# Editing an antibody Fv against citrate lyase acyl carrier protein

The site on the clostridial citrate lyase acyl carrier protein posed a problem of mixed charge. Lysines and arginines projected from a helix and nearby loops, while the adjoining strands placed glutamates among further basic residues. A binder had to complement both charges and offset the cost of removing water from them.

Target sequence: MISSKAGTEEKNDCIIEMEPLNKGEGIKIEIESPIRKQFGRHIRNTVMEVLKERGIEDVKVRVIDKKALEFTIRARMETAIERSGGEKSETSANTFVCAGK

Starting Fv: VH: DVQLQESGPSLVKPSQTLSLTCSVTGDSIDSDDWSWIRKFPGNRLEYMGYVYDEDDIYYNPSLKSRISITRDTSKNQYYLDLNSVTTEDTATYYCANDLEYYWGQGTLVTVSA VL: DIVLTQSPATLSVTPGNSVSLSCRASQSIDNDLHWYQQKSHESPRLLIKFASSLFSGIPSRFSGSGSGTDFTLSINSVETEDFGMYFCQQAYDLPYTFGGGTKLEIK

The predicted pose of the binder on its target:
């Protein structure tokens, strides 16, 4: 899996940034949100649910939130995971890029 | 670049209201949480509260009803009011942005007769 | 309130040596811990966010580790500009709280 990004900085959207980690490093979640104080744990749980559902174990996920609804967070997570399934950036774009239209 | 600057009196008498202003440049205050934090003599830090908007404000219970945090988006400023101060409120007061990533330089407020 | 206990209170080191600073939380705070440096007459400077993520512009000799209740800030090959106060802060529950600090001083 390779680093990926999904979403925007627009109101009620979020950006999901994913970075692969070395095997055994586990899942690290960073949440930057104006509503983190009230809903940070809920956002974290949503991210964890999507990662577990997709079987991803060693990743850093950064959530840059502009008050996105849970469905939006899930959608951006799914897109970022989909974009991360390509080859590492150095060798070939054919497994990575052309599906993204 | 985001910059925060505290302003207000450096000396306040007991029983009065301590009032401070945080002026923010380089970013708009209407999209983030904006916090007040104070540092007592002896290096103890206390999170005082934040304002996001008129419906999303937090005050540390240790300050109870003495604290008010407000904002003026047209001036890109937010404010601290601390009522009924005592000498125990002597501290350096900092404003800070969301997640405490950027802090102002701090302003020392002394409460003394 | 979540109590953060930093140790040691003071750490004396010769420049060039490496040090580790401890922060312990009274309950699990996941990775919601930040490390700050504060030198005399300056505002706090964020070093490490979320226990282990180096903040932009911070030298790579700083690193953080831990999760749950036990956290460590490491400084490899301490430089003279590194002397000052170091605080941990939890951002797990309100009110956010700070550790009592570790003073890093020249030996």
């Amino acid at each position: 899996m390779i680093s990926s990004k999904a979403g925007t900085e627009e109101k009620n959207d979020c950006i999901i940034e994913m970075e692969p980690l070395n095997k055994g490093e586990g899942i690290k979640i960073e949440i930057e949100s104006p509503i983190r104080k009230q809903f940070g744990r809920h956002i974290r749980n949503t991210v964890m649910e999507v990662l577990k559902e997709r079987g991803i174990e060693d990743v850093k996920v950064r959530v840059i939130d502009k008050k996105a609804l849970e469905f939006t967070i899930r959608a951006r997570m799914e897109t970022a995971i989909e974009r991360s399934g390509g080859e590492k950036s150095e060798t070939s774009a054919n497994t990575f890029v052309c599906a993204g239209k | 670049d985001v910059q925060l600057q505290e302003s207000g009196p450096s000396l306040v008498k007991p029983s009065q209201t301590l009032s401070l202003t945080c002026s923010v440049t380089g970013d708009s205050i209407d999209s983030d949480d904006w916090s007040w934090i104070r540092k007592f003599p002896g290096n103890r830090l206390e999170y005082m509260g934040y304002v996001y908007d008129e419906d999303d404000i937090y005050y540390n219970p240790s300050l109870k009803s003495r604290i008010s945090i407000t904002r003026d988006t047209s001036k890109n400023q937010y404010y601290l009011d601390l009522n009924s101060v005592t000498t125990e409120d002597t501290a350096t007061y900092y404003c800070a942005n969301d997640l405490e990533y950027y802090w102002g330089q701090g302003t020392l407020v002394t409460v003394s007769a | 309130d979540i109590v953060l206990t930093q140790s040691p209170a003071t750490l004396s080191v010769t420049p060039g040596n490496s040090v580790s600073l401890s922060c312990r939380a009274s309950q699990s705070i996941d990775n919601d811990l930040h490390w700050y440096q504060q030198k005399s007459h300056e505002s706090p400077r964020l070093l490490i966010k979320f226990a282990s993520s180096l903040f932009s512009g911070i030298p790579s000799r700083f690193s953080g580790s831990g999760s749950g209740t036990d956290f460590t800030l490491s400084i490899n090959s301490v430089e003279t500009e590194d002397f000052g106060m170091y605080f941990c802060q939890q951002a797990y529950d309100l009110p956010y709280t700070f550790g009592g600090g570790t003073k890093l001083e020249i030996k």

Residues are numbered sequentially along each chain, not by an antibody convention. Binder residues are marked heavy or light, and unmarked residues belong to the target. All structures and outcomes were computed, and none was measured. Each variant was made from the baseline, the best design at that point.

## Heavy D33S and light S53T

Heavy D33 in CDR-H1 formed a salt bridge with K37, and light S53 in CDR-L2 hydrogen-bonded to E30 and K60. With serine and threonine in their places, predicted binding was probably indistinguishable from the baseline, which was retained.

Light T53 kept both hydrogen bonds, suggesting that either hydroxyl side chain could serve. Heavy S33 bonded to the P34 backbone instead of K37. Elsewhere, light F50 gained contact with E32, and heavy Y52 lost its hydrogen bond to K67.

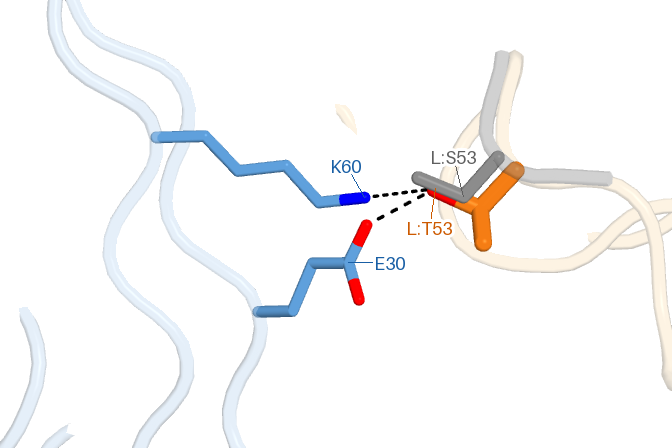
Light S53T beside E30 and K60, with the old side chain in gray, the new one in orange and target residues in blue. Only one of the repeated predictions is pictured each time, with dashes for its possible hydrogen bonds; the discussion ignores those that don't recur across predictions.

## Heavy D32L and light D32S

These edits removed aspartates from CDR-H1 and CDR-L1, where heavy D32 grazed P34 and light D32 grazed R36. The pair was predicted to impair binding severely and was discarded.

No reliable pose emerged. Even lightly contacting acids may have helped attract this basic surface, although their separate contributions were unresolved.

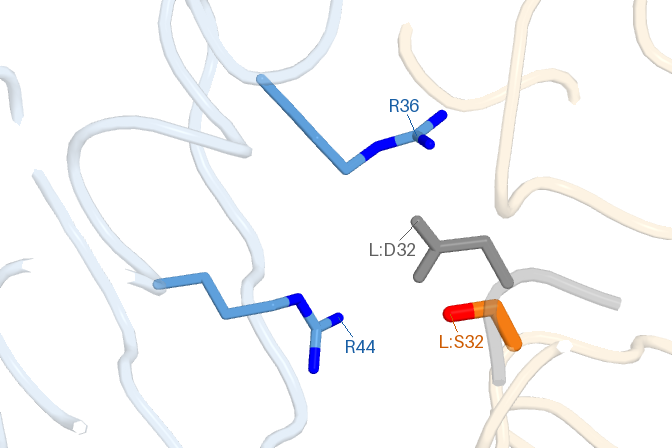
Light D32S with target R36 and R44.

## Heavy D33S

Serine replaced heavy D33, the salt-bridge partner of K37, with no accompanying edit. The prediction placed this variant about level with the baseline, and it was not adopted.

Heavy S33 made only marginal contact with P34 and K37. The bridge appeared dispensable, perhaps because heavy D98 also offered K37 a negative charge.

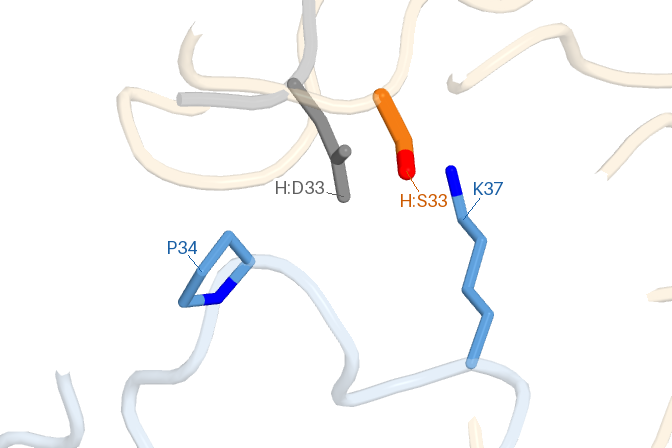
Heavy D33S with target P34 and K37.

## Light S53L and light Y96I

Aliphatic side chains replaced light S53, which bonded to E30 and K60, and light Y96 in CDR-L3, which lay against K37. When both were introduced, modelled binding weakened greatly, and the baseline stood.

The variant could not be placed with confidence. Leucine lacks a hydroxyl for the two charged partners, and isoleucine lacks a broad ring to cover the lysine, so either loss could have mattered.

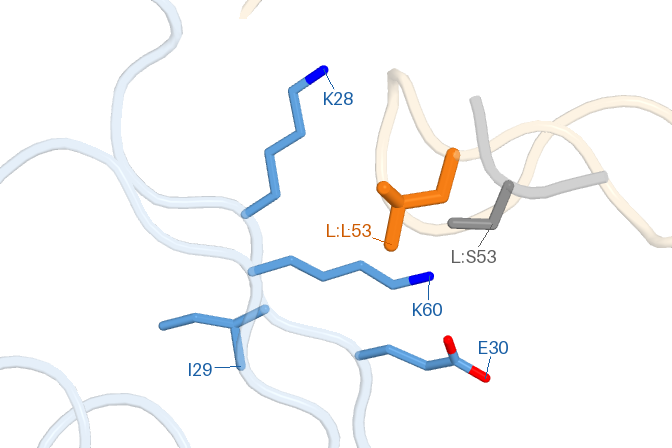
Light S53L with target K28, I29, E30 and K60.

## Light S53A and light D93T

Alanine removed the light S53 hydroxyl facing E30 and K60, while threonine replaced light D93, the CDR-L3 salt-bridge partner of R41. The expected hold on the target was much looser, and neither edit was kept.

The pose was uncertain. Polar interactions were presumably lost in both loops, but the pairing did not show which counted more.

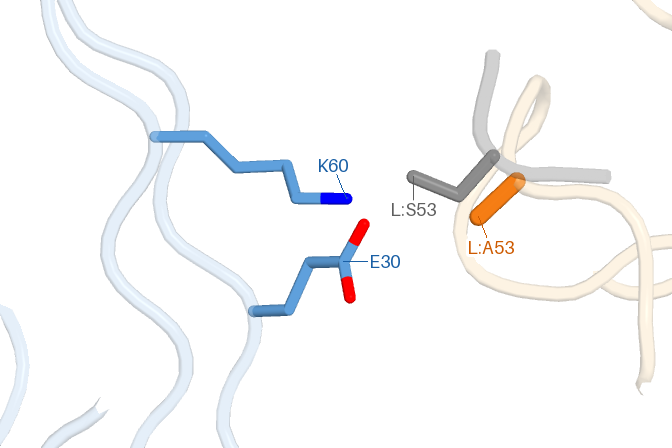
Light S53A with target E30 and K60.

## Light F50L and light A91E

Light F50 in CDR-L2 rested on E30 and I31, and light A91 in CDR-L3 bonded to R36 through its backbone. The leucine and glutamate variant was flagged as far looser in predicted binding and was dropped.

Its contacts were unresolved. Leucine may have covered the strand less well than a flat ring, or glutamate may have crowded a close backbone contact despite its complementary charge.

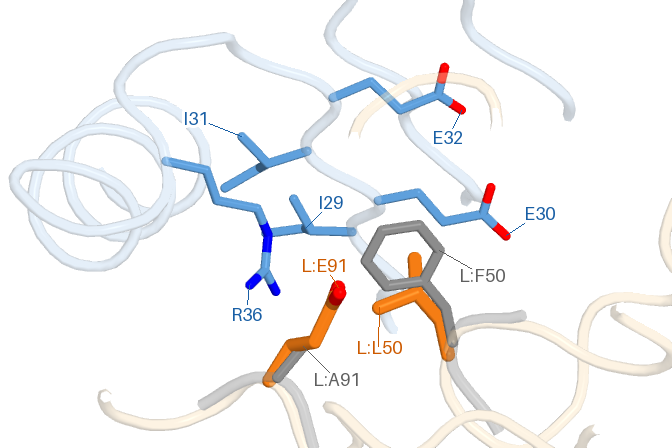
Light F50L and light A91E, laid onto the earlier design's pose, with target I29, E30, I31, E32 and R36.

## Light K49E

This edit reversed the charge of light K49, a framework residue that paired with E32 but also lay near the positive R62. It was predicted to impair binding greatly and was rejected.

Although no dependable pose resulted, the effect belonged to a single edit. Attraction to E32 probably outweighed repulsion from R62, and glutamate would have set two acids face to face.

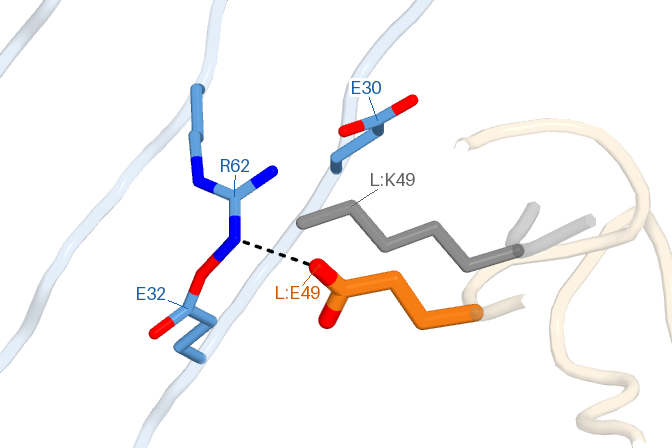
Light K49E with target E30, E32 and R62.

## Heavy Y50S and heavy Y101F

Serine replaced heavy Y50 in CDR-H2, which lay against K37 and bonded to Q38. Phenylalanine replaced heavy Y101 in CDR-H3, which only brushed E32. The computed result fell below the baseline, which remained in place.

No clear pose was available. Losing the ring beside K37 was the larger chemical change, but the missing hydroxyl near E32 could also have contributed.

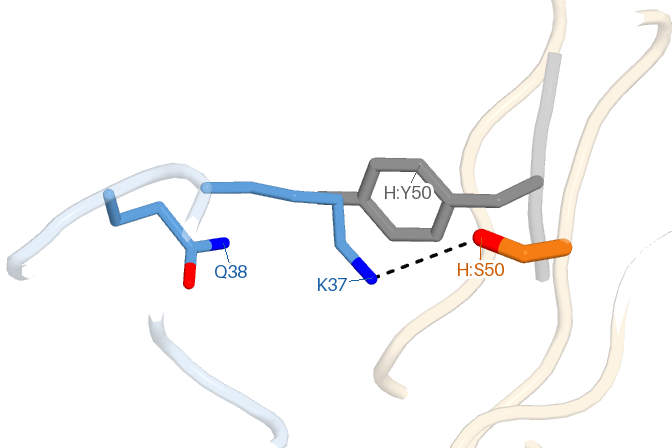
Heavy Y50S with target K37 and Q38.

## Light N31D and light D93S

Light N31 in CDR-L1 hydrogen-bonded to the I29 backbone, and light D93 paired with R41. When aspartate and serine were introduced, predicted binding weakened sharply, and both were set aside.

The binding geometry was uncertain. Aspartate cannot donate a hydrogen bond as asparagine can, which may have mattered at I29, and serine could not have preserved the salt bridge.

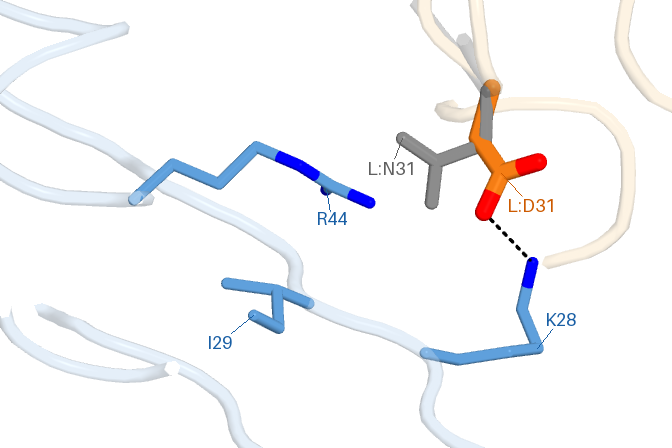
Light N31D with target K28, I29 and R44.

## Light D32A and light D93Y

Alanine replaced light D32, at the edge of contact with R36, and tyrosine replaced light D93 opposite R41. The modelled hold became much looser, leaving the baseline unchanged.

No trustworthy pose was found. Every variant lacking either aspartate had fared poorly, consistent with a need for negative charge near these arginines, though neither position was edited alone.

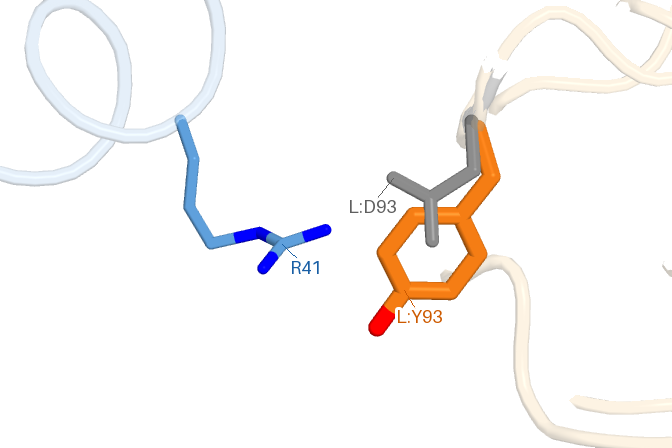
Light D93Y, laid onto the earlier design's pose, with target R41.

## Heavy S31R and heavy D56S

Arginine replaced heavy S31 in CDR-H1, which skimmed P34, and serine replaced heavy D56 in CDR-H2, which hydrogen-bonded to Q38. The prediction marked this variant as looser than the baseline, and it was not retained.

Contacts could not be assigned. Both edits made the binder more positive, which plausibly suited the lysine-rich site poorly.

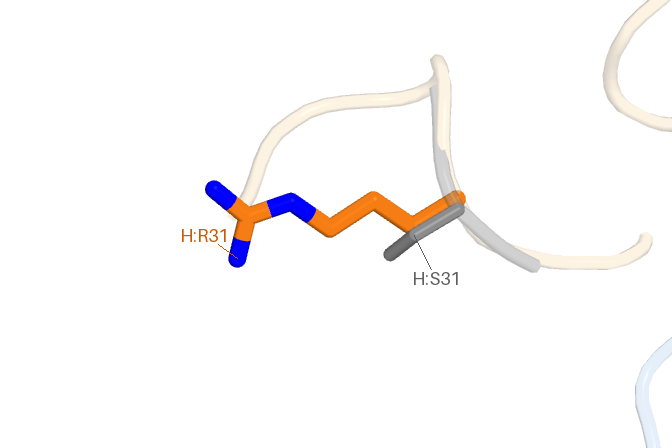
Heavy S31R, with no target residue close enough to be drawn.

## Heavy D56N

An amide of similar size replaced the heavy D56 carboxylate that bonded to Q38. This edit was predicted to improve binding, and the variant became the baseline.

Heavy N56 scarcely reached Q38. However, heavy Y50 now packed against Q38 and heavy E100 formed a salt bridge with K37, while light F50 lost its packing against I31. The local contact did not explain the gain, which may have come from these wider adjustments.

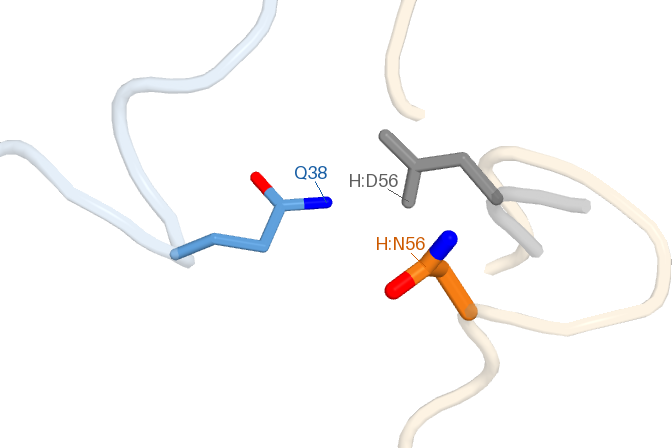
Heavy D56N with target Q38.

## Heavy S31N and heavy S35A

Two CDR-H1 serines with faint contacts were replaced, heavy S31 near P34 and heavy S35 near K37. The prediction placed the variant far below the new baseline, and it was discarded.

The pose was unresolved, and the earlier contacts did not explain so large an effect. The heavy S35 hydroxyl might have supported the binder's own structure near K37.

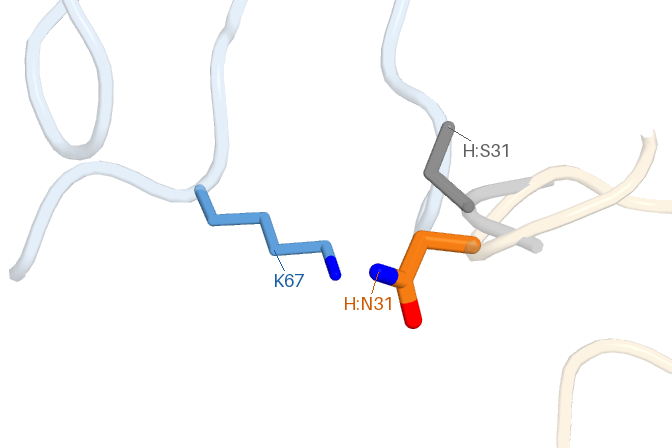
Heavy S31N, laid onto the earlier design's pose, with target K67.

## Heavy S31D and light L94I

In this baseline, heavy S31 grazed P34, and light L94 in CDR-L3 had little contact with K37. When aspartate and isoleucine were introduced, predicted binding improved, and both were carried forward.

Heavy D31 formed a salt bridge with K67, although heavy Y52 no longer packed against that lysine. Light I94 settled against K37. The added charge pair and the differently branched side chain were both plausible sources of the gain.

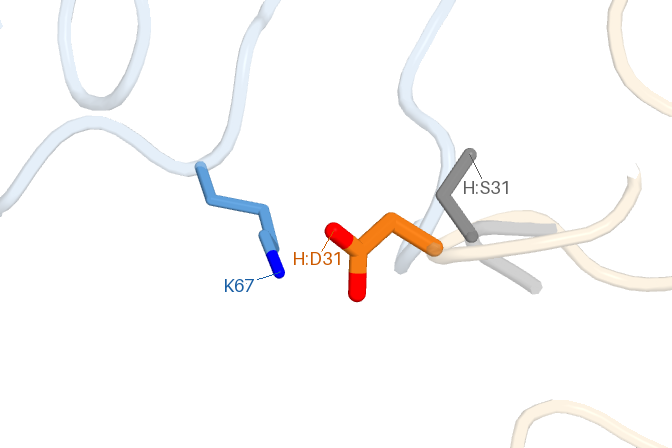
Heavy S31D with target K67.

## Heavy L99E and heavy E100D

In CDR-H3, glutamate replaced heavy L99, which rested on E32 and S33. Aspartate replaced heavy E100, which by then had no persistent target contact. The expected hold was tighter, and this variant became the baseline.

Heavy E99 lay along R36 and K37 and formed a salt bridge with K37, while heavy D100 made no stable contact. Glutamate's combination of reach and charge offered the more direct explanation, but an effect of heavy E100D on loop shape could not be excluded.

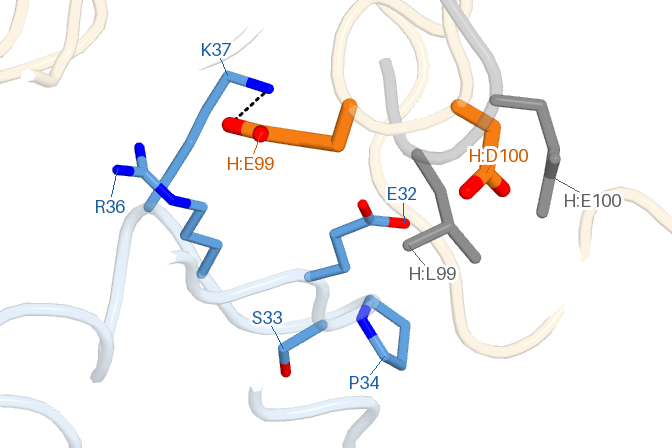
Heavy L99E and heavy E100D with target E32, S33, P34, R36 and K37.

## Heavy D33S and heavy N56D

Serine again replaced heavy D33, which now bonded to Q38 as well as pairing with K37. Heavy N56, lacking a lasting contact, reverted to aspartate. The variant was flagged as tighter in predicted binding and was adopted.

Heavy S33 hydrogen-bonded to K37, and heavy D56 both bonded to and packed against Q38. Heavy Y101 gained a hydrogen bond to E32, while light Y92 lost its contacts with R41.

Earlier, heavy D33S had been neutral and asparagine had been preferred at heavy position 56, so context apparently mattered. With heavy E99 now beside K37, moving an acid from heavy position 33 to 56 may have relieved crowding of negative charges.

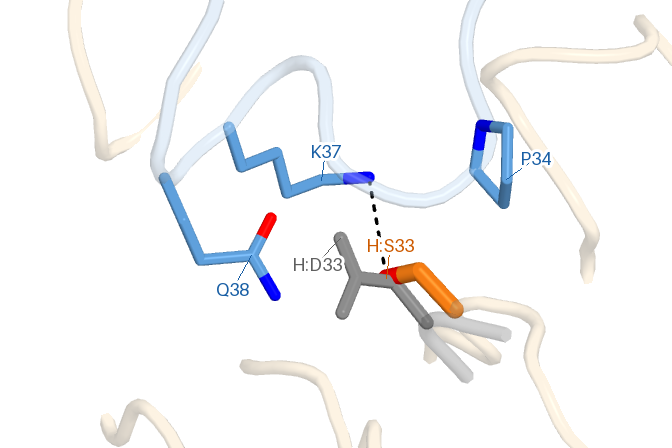
Heavy D33S with target P34, K37 and Q38.

## Heavy E99Y and light F50K

Tyrosine replaced heavy E99, which contacted R36 and paired with K37. Lysine replaced light F50, which covered E30, I31 and E32. Together they were predicted to impair binding severely, and the baseline was kept.

No credible pose was obtained. The edits removed a salt-bridging acid and an aromatic packing surface, either of which could have accounted for the decline.

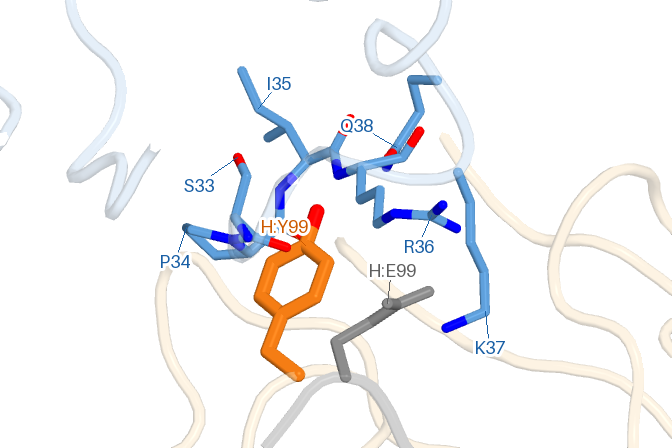
Heavy E99Y, laid onto the earlier design's pose, with target residues S33 through Q38.

## The resulting design

The best design carried heavy S31D, heavy D33S, heavy L99E, heavy E100D and light L94I, with heavy D56 restored. Its predicted binding was far better than that of the start, and its interface was modelled with confidence.

Final Fv: VH: DVQLQESGPSLVKPSQTLSLTCSVTGDSIDDDSWSWIRKFPGNRLEYMGYVYDEDDIYYNPSLKSRISITRDTSKNQYYLDLNSVTTEDTATYYCANDEDYYWGQGTLVTVSA VL: DIVLTQSPATLSVTPGNSVSLSCRASQSIDNDLHWYQQKSHESPRLLIKFASSLFSGIPSRFSGSGSGTDFTLSINSVETEDFGMYFCQQAYDIPYTFGGGTKLEIK

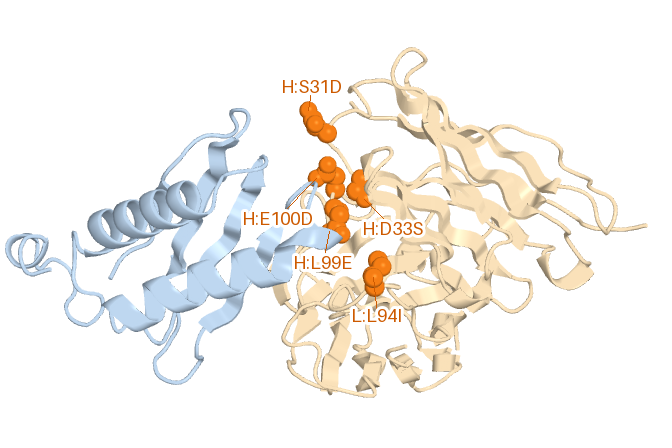
The whole final complex, with the target in pale blue, the binder in pale orange and side chains that differ from the start as orange spheres.

## What the predictions favored

The predictions favored a pocket around K37 that combined charge with packing. Heavy D98 and heavy E99 supplied acids, and heavy S33 supplied a small hydrogen-bonding group. Heavy Y47, heavy Y50, light I94 and light Y96 formed aromatic and aliphatic walls. Further acids met the surrounding basic residues, with heavy D31 at K67, light D32 at R36 and light D30 at R44. Beside Q38, the choice of acid or amide at heavy position 56 appeared to depend on neighboring residues.

The target's strands favored different chemistry: a positive light K49 for E32, an aromatic light F50 across E30 to E32, a small hydroxyl at light position 53 for E30 and K60, and an amide at light N31 for the I29 backbone.

The clearest edit to avoid was charge reversal at light K49. Paired edits also argued, less specifically, against removing the acids at light positions 32 and 93, the hydroxyl at light position 53, or the rings at heavy position 50 and light positions 50 and 96. Overall, the predictions favored acids placed against particular lysines and arginines, with aromatic packing and the positive partner for E32 preserved.